# Nanobody variants against a staphylococcal heme oxygenase

The target was the staphylobilin-producing heme oxygenase of Staphylococcus haemolyticus.

Target sequence: MFVVTNRITVKKGFAEKMAPRFTKGGKIEALQGFHKIEVWKVTRDHENEDMYVNTWWETEKDFEAWTKSDAFKEAHQNRDKTSSESSPVISSEIVKATVLSTLN

Starting nanobody, numbered sequentially along the chain: QVQLQESGGGLVQAGGSLRLSCTTSGRTDDIYDISWFRQAPGEEREFVGAIRLDLGFIDYADSVKGRFTISRDNAKNTFYLQMNSLKTEDTAVYYCAASRAYFLYFRSVHDYWGQGTQVTVSS

In silico complex, binder last:
């Protein structure tokens, strides 16, 4: 099991507004090796909000194949981010991890 | 299941103004973004601006900021691109597009596109 997390810092009040956009469904469910997506709001007392968009994949290859797809390329135009002053998104960071153990 | 129809294109002199309309129909209650793009002959499609309906703000490309304004008519399923101080470089086919989702990244996926409307700016 391979996990990809996008750690996103947003302006106050925007984590809850943005969260539904990631879990709308309809297309991501059909991706090869896709298991789950969850959007977390990090609980801390800061002026800005942190949200984690977590995706679980069968393998790293399955994730990488999606990043090379036409759907992914269309979503990632030359301009990968908006101006920080006009956008609720302040920063983001992709973290990749392998699941070592699970208790159900 | 969302249909988009642009209108209002035409010929206009440099320095002039033009207002484009994008009328939406079908299943529109879960659209997050309405975006405007343009494409000049031999060039790639270029982002112009977008209204982020659920987030309550509007984005513009740097090349049009201060000259173009996006708005919506709440009583109609219609979005507008007001283009002022037009330049010959603004000549292109203009498209509206709709997005209902992200996938992992905070970038919209535009699933629905209009047919386009020609804007020609003469000197």
């Amino acid at each position: 099991m391979f996990v990809v997390t996008n750690r996103i810092t947003v302006k106050k009040g925007f984590a809850e507004k943005m969260a539904p956009r990631f879990t709308k469904g309809g297309k991501i469910e059909a991706l090869q090796g896709f298991h789950k997506i969850e959007v977390w709001k990090v609980t801390r007392d800061h002026e800005n909000e942190d949200m984690y968009v977590n995706t679980w994949w069968e393998t790293e290859k399955d994730f990488e194949a999606w990043t090379k797809s036409d759907a992914f390329k269309e979503a990632h135009q030359n301009r990968d981010k908006t101006s920080s002053e006009s956008s609720p998104v302040i920063s983001s960071e992709i973290v990749k991890a392998t699941v070592l153990s699970t208790l159900n | 299941q969302v249909q988009l129809q642009e209108s209002g294109g035409g010929l206009v002199q440099a320095g002039g103004s033009l207002r484009l309309s994008c009328t939406t129909s079908g299943r529109t209650d879960d659209i997050y973004d309405i975006s405007w793009f343009r494409q000049a002959p031999g060039e790639e499609r270029e982002f112009v601006g977008a209204i982020r309906l659920d987030l309550g703000f509007i984005d513009y490309a740097d090349s049009v900021k201060g000259r173009f304004t996006i708005s919506r008519d709440n009583a109609k399923n219609t979005f507008y691109l007001q283009m002022n101080s037009l330049k010959t470089e603004d000549t292109a086919v203009y498209y509206c597009a709709a997005s209902r989702a992200y996938f992992l990244y905070f970038r919209s996926v535009h699933d629905y596109w209009g047919q386009g409307t020609q804007v020609t700016v003469s000197s």

All structures and binding outcomes below were predicted by computer, and none was measured.

Variant 1. The binder mutation p.Asp33Glu was predicted to be probably harmful. In CDR1 of the starting design, Asp33 formed a salt bridge with target Arg21. Glutamate kept the charge and added one methylene group, but the variant could not be placed reliably on the target. The bridge may have required the shorter reach of aspartate. The starting design remained the incumbent.

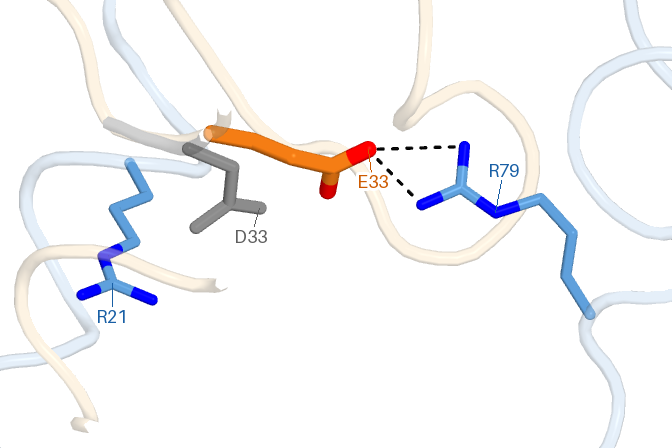
The p.Asp33Glu site, with the old side chain in gray, the new one in orange, and target Arg21 and Arg79 in blue. Only one of the repeated predictions is pictured each time, with dashes for its possible hydrogen bonds; a bond that most other predictions lack is treated as absent in the text.

Variant 2. With p.Phe106Leu, the design scored above the incumbent. Phe106, in CDR3, had rested against target Val89, whereas leucine reached Ile8 and Phe22 as well. The smaller, branched side chain apparently fitted this nonpolar cluster better than a flat ring. Nearby, binder Leu104 gained packing against target Val4 and Asn6, although binder Asp59 lost a hydrogen bond to target Ser86. The mutation was carried forward.

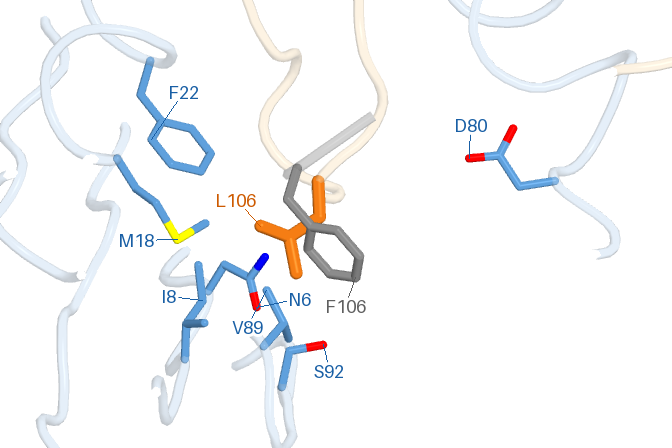
Mutation p.Phe106Leu among target residues including Ile8, Phe22 and Val89.

Variant 3. The mutation p.Phe103Asp was predicted to be helpful. This CDR3 phenylalanine had lain against target Trp66 and Ala75. Aspartate gave up Ala75, stayed against Trp66 and formed a hydrogen bond with target His76. A site bordered by histidine may have suited a small polar group better than a large hydrophobic one. This variant became the incumbent.

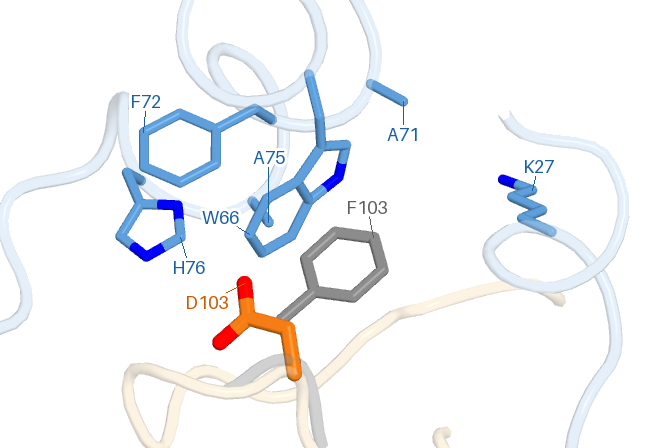
Mutation p.Phe103Asp beside target Trp66, Ala75 and His76.

Variant 4. The p.Leu104Glu variant scored below the incumbent and was set aside. From CDR3, Leu104 had contacted target Val4, Asn6, Val53, Thr55 and Ile94, all on strands, and the helical Trp66. Glutamate retained the backbone hydrogen bond to Asn6 and added a hydrogen bond to Trp66, but its packing shrank to Thr55 and Trp66. The new bond probably could not repay the cost of placing a charge in largely nonpolar surroundings.

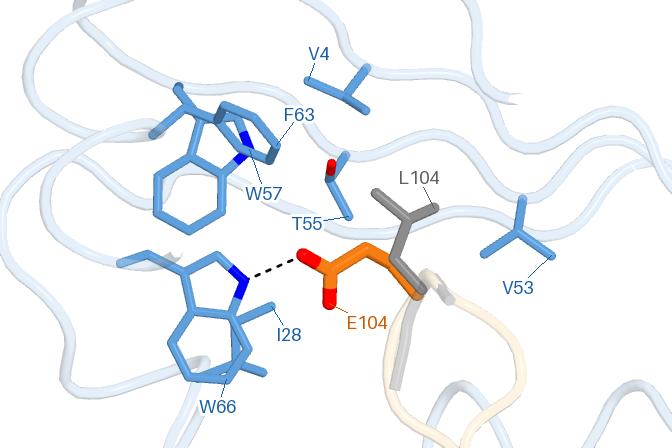
The p.Leu104Glu site with target Val4, Val53, Thr55 and Trp66.

Variant 5. In CDR2, p.Phe57Leu was predicted to be harmless, though without benefit. The ring had lain along a target loop at Ser86, Ser87 and Pro88, while leucine only grazed Ser86 and Pro88. Either that packing contributed little, or gains elsewhere, such as a salt bridge from binder Glu46 to target Arg79, offset its loss. The incumbent kept Phe57.

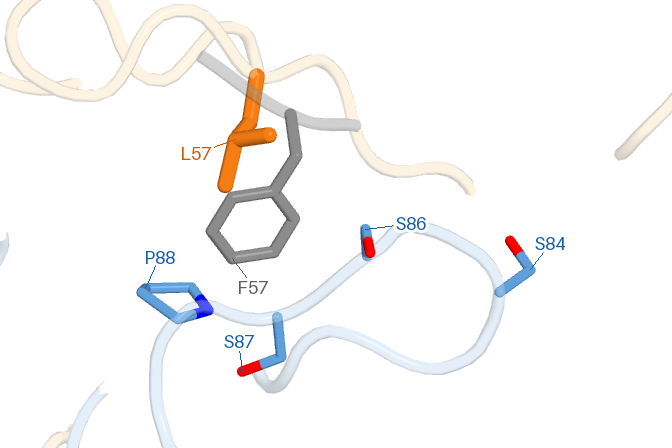
Mutation p.Phe57Leu next to target Ser86, Ser87 and Pro88.

Variant 6. The mutation p.Tyr105Gly was predicted to be harmful. Tyr105, in CDR3, had nestled among target Phe63, Trp66, Phe72, His76 and Ile94. Glycine, which has no side chain, made only a glancing contact with target Arg79. Binder Leu104 also lost its backbone hydrogen bond to target Asn6, suggesting that the tyrosine both filled an aromatic pocket and held its neighbor in place. Tyr105 stayed.

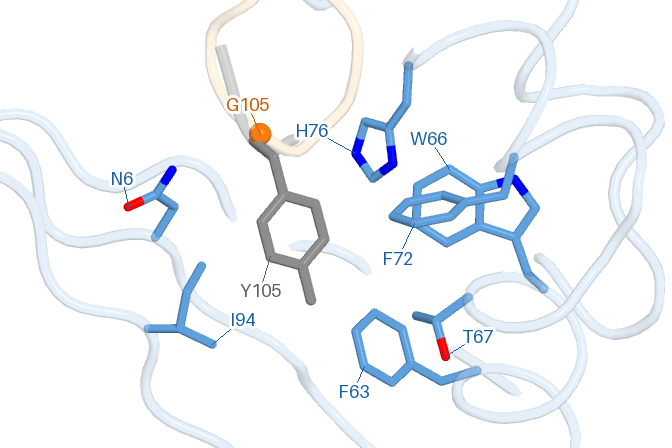
The p.Tyr105Gly site with target Phe63, Trp66, Phe72, His76 and Ile94.

Variant 7. With p.Tyr105Met, the design scored below the incumbent. Methionine preserved the contacts with target Trp66, Phe72 and Ile94 but missed Phe63 and His76, and binder Leu104 lost packing against target Asn6 and Val53. Hydrophobicity alone seemed insufficient here, perhaps because a flexible chain offers surrounding rings less surface than another ring does. The mutation was dropped.

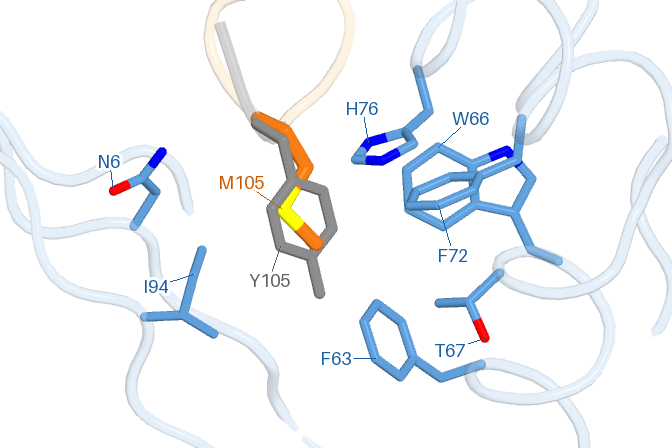
Mutation p.Tyr105Met among target Phe63, Trp66, Phe72, His76 and Ile94.

Variant 8. The p.Asp54Tyr variant scored far below the incumbent. Asp54, in CDR2, had shared target Arg21 with binder Asp33, each forming a salt bridge. Tyrosine removed the charge and added bulk, either of which could have disturbed this arrangement, but no dependable bound structure emerged to show how. Asp54 was retained.

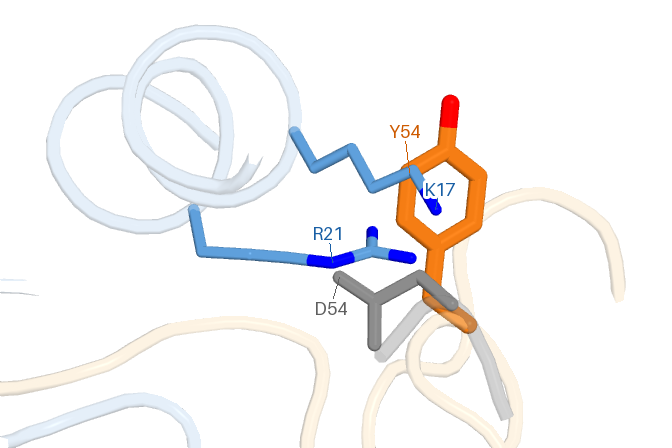
Mutation p.Asp54Tyr beside target Lys17 and Arg21.

Variant 9. In CDR3, p.Ala101Gly was predicted to be helpful. Alanine had only brushed target Arg21 and Lys24, and glycine only brushed Arg21, so the local contacts did not explain the gain. Elsewhere, binder Asp54 gained packing against target Arg21, and binder Tyr60 gained a backbone hydrogen bond to target Thr82. The backbone freedom of glycine may have let the loop settle more comfortably. This variant became the incumbent.

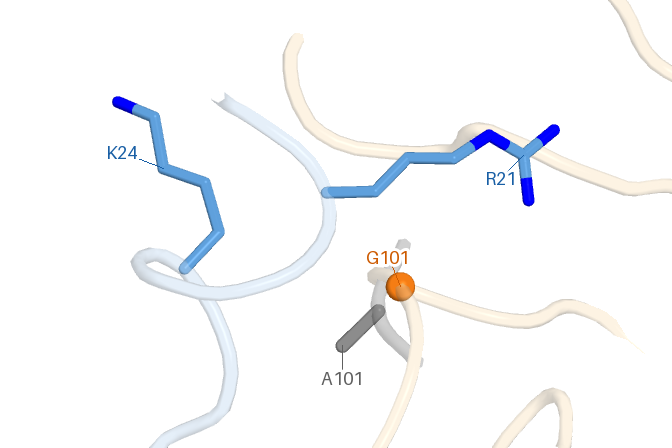
The p.Ala101Gly site with target Arg21 and Lys24.

Variant 10. The p.Tyr102Phe variant scored slightly below the incumbent and was not kept. Both CDR3 residues lay against target Arg21 and Phe22 and made a main-chain hydrogen bond to the Arg21 backbone, and phenylalanine also reached target Met18. These contacts gave no clear reason to prefer the hydroxyl. The small cost may have arisen elsewhere, for example in the lost salt bridge between binder Arg52 and target Asp80.

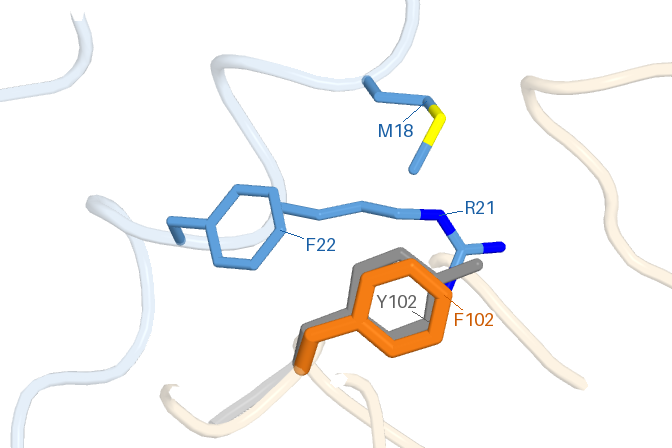
Mutation p.Tyr102Phe next to target Met18, Arg21 and Phe22.

Variant 11. With p.Arg107Asn, the design scored about level with the incumbent. Arg107, in CDR3, had stretched across target Phe72, Ala75, His76 and Arg79, whereas the shorter asparagine reached only Ala75. The extensive contact was apparently worth little overall, possibly because it brought two positively charged side chains together. The incumbent was unchanged.

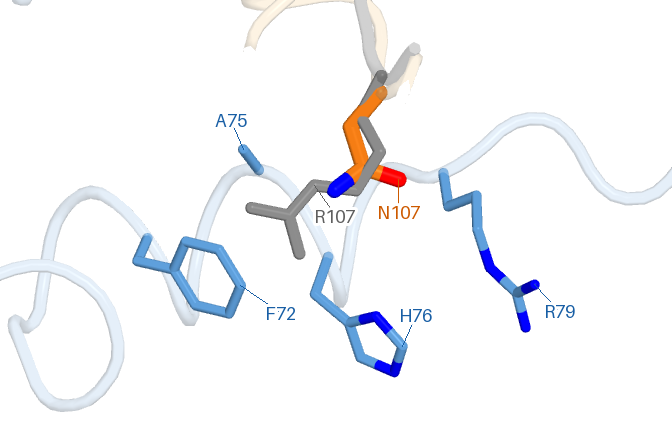
The p.Arg107Asn site with target Phe72, Ala75, His76 and Arg79.

Variant 12. The mutation p.Leu104Ser was predicted to be harmful. Serine preserved the backbone hydrogen bond to target Asn6 but lost all of the leucine's packing against the target strands and Trp66. Because serine is uncharged, the result suggested that the site needed nonpolar bulk, and that avoiding a charge was not enough. Leu104 stayed.

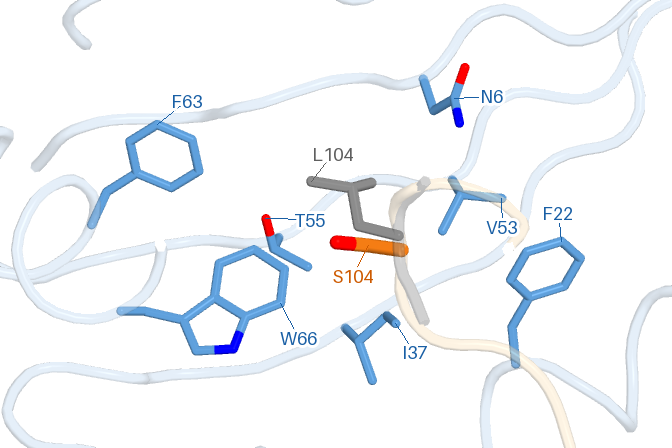
Mutation p.Leu104Ser among target Asn6, Val53, Thr55 and Trp66.

Variant 13. Applied to the design that now carried Gly101, p.Tyr105Gly scored far below the incumbent and was discarded. Packing against target Phe63, Trp66, Phe72 and Ile94 disappeared, leaving a faint contact with target Asn6. The vacated aromatic pocket was again the likely cause. Another glycine in an already more flexible loop may have added to the penalty.

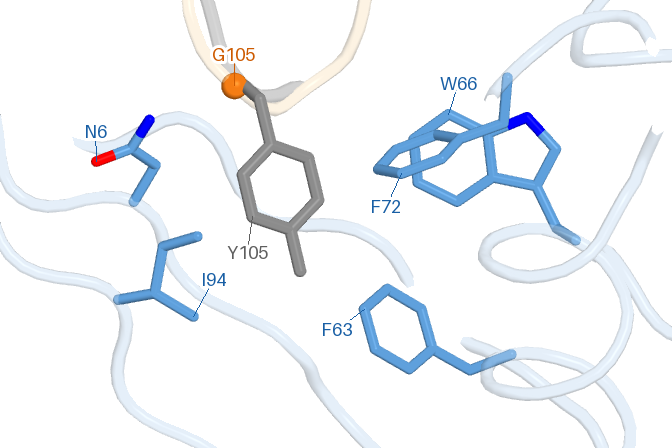
The p.Tyr105Gly site with target Asn6, Phe63, Trp66, Phe72 and Ile94.

Variant 14. The mutation p.Asp54Thr was predicted to be very harmful. Aspartate had both packed against target Arg21 and formed a salt bridge with it, while threonine offered only a hydrogen bond. Since the two side chains are similar in size, the loss pointed to charge: a neutral hydroxyl seemed a poor substitute for a carboxylate opposite arginine. The incumbent stood.

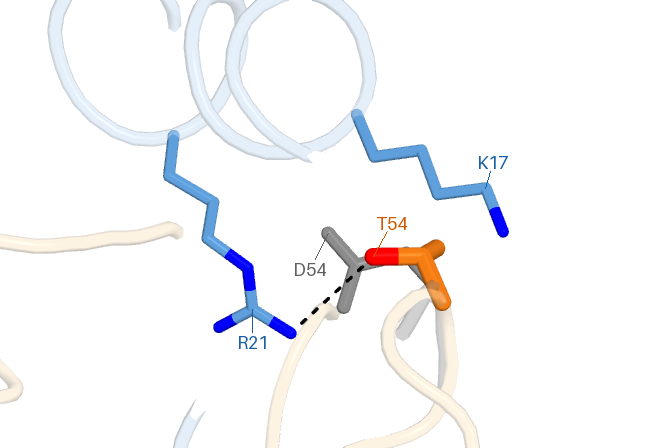
Mutation p.Asp54Thr next to target Lys17 and Arg21.

Variant 15. In the Gly101 background, p.Asp54Tyr scored far below the incumbent. Tyrosine leaned against target Lys17, and the salt bridge to Arg21 was gone. The adjacent binder Leu55 also lost its contacts with target Lys17 and Met18. The ring may have displaced its neighbor, although the threonine variant suggested that losing the charge was costly enough in itself. The mutation was rejected.

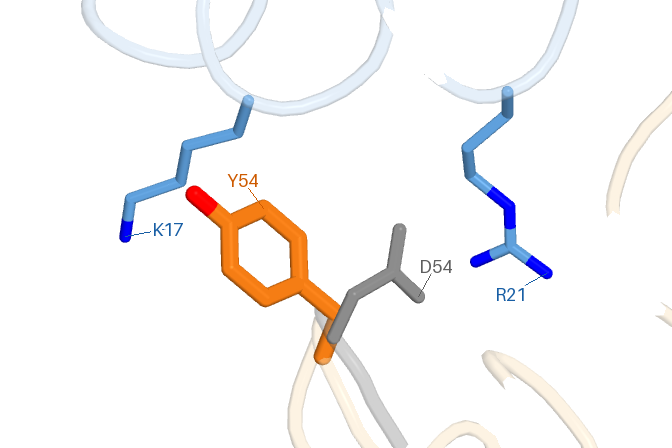
The p.Asp54Tyr site with target Lys17 and Arg21.

Variant 16. The mutation p.Arg107Met was predicted to be harmless, with no clear gain. Of the arginine's partners on the target, methionine kept His76 and gave up Phe72, Ala75 and Arg79. A polar and a nonpolar replacement had now both been tolerated, implying that neither the charge nor the reach of arginine was essential. The incumbent kept Arg107.

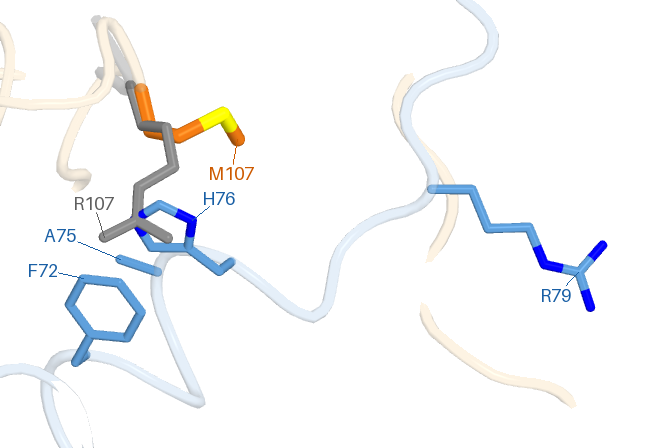
Mutation p.Arg107Met beside target Phe72, Ala75, His76 and Arg79.

Variant 17. The p.Leu104Met variant scored roughly on a par with the incumbent and did not replace it. Methionine kept the backbone hydrogen bond to target Asn6 and the packing against Val4, Thr55 and Trp66, though it no longer reached Val53 or Ile94. Unlike glutamate and serine, it supplied nonpolar volume close to that of leucine, which appeared to be sufficient.

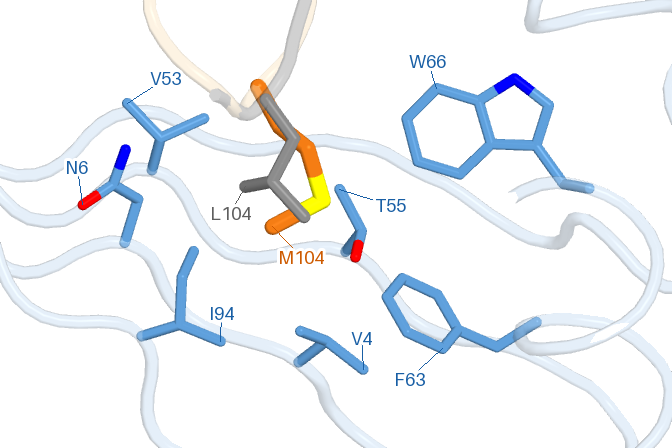
Mutation p.Leu104Met among target Val4, Asn6, Val53, Thr55, Trp66 and Ile94.

The best design overall was variant 9, which carried p.Ala101Gly + p.Phe103Asp + p.Phe106Leu. It scored far above the starting nanobody, and its interface was predicted with confidence.

Final sequence: QVQLQESGGGLVQAGGSLRLSCTTSGRTDDIYDISWFRQAPGEEREFVGAIRLDLGFIDYADSVKGRFTISRDNAKNTFYLQMNSLKTEDTAVYYCAASRGYDLYLRSVHDYWGQGTQVTVSS

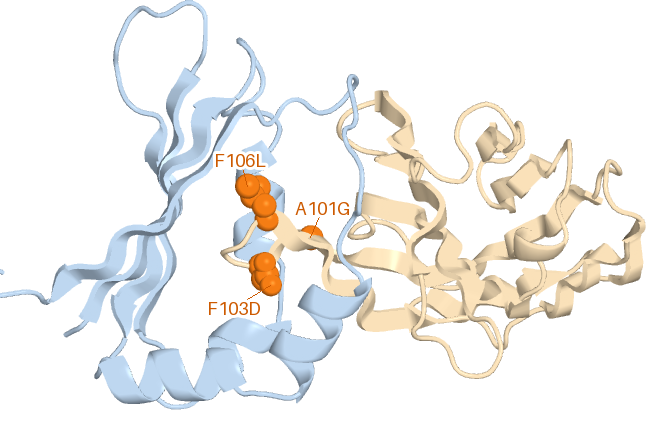
The whole final complex, with the target in pale blue, the binder in pale orange and the side chains that differ from the start as orange spheres.

The predictions favored a binder that engaged two chemically distinct parts of this target. At target Arg21 they favored short acidic side chains, clearly at binder position 54 and probably at 33, with binder Tyr102 lying alongside and slightly preferred to phenylalanine. In the nonpolar region between the target's strands and helices, they favored leucine or methionine at binder position 104, the aromatic tyrosine at 105, and leucine over phenylalanine at 106.

In the same binder loop, glycine was preferred to alanine at 101 and aspartate to phenylalanine at 103, although the aspartate's hydrogen bond to target His76 was absent from the final model. Binder positions 57 and 107 tolerated the replacements tried, despite losing contacts. The changes to avoid, as predicted, were a neutral residue at 54, a charged or small polar residue at 104, and removal of the ring at 105.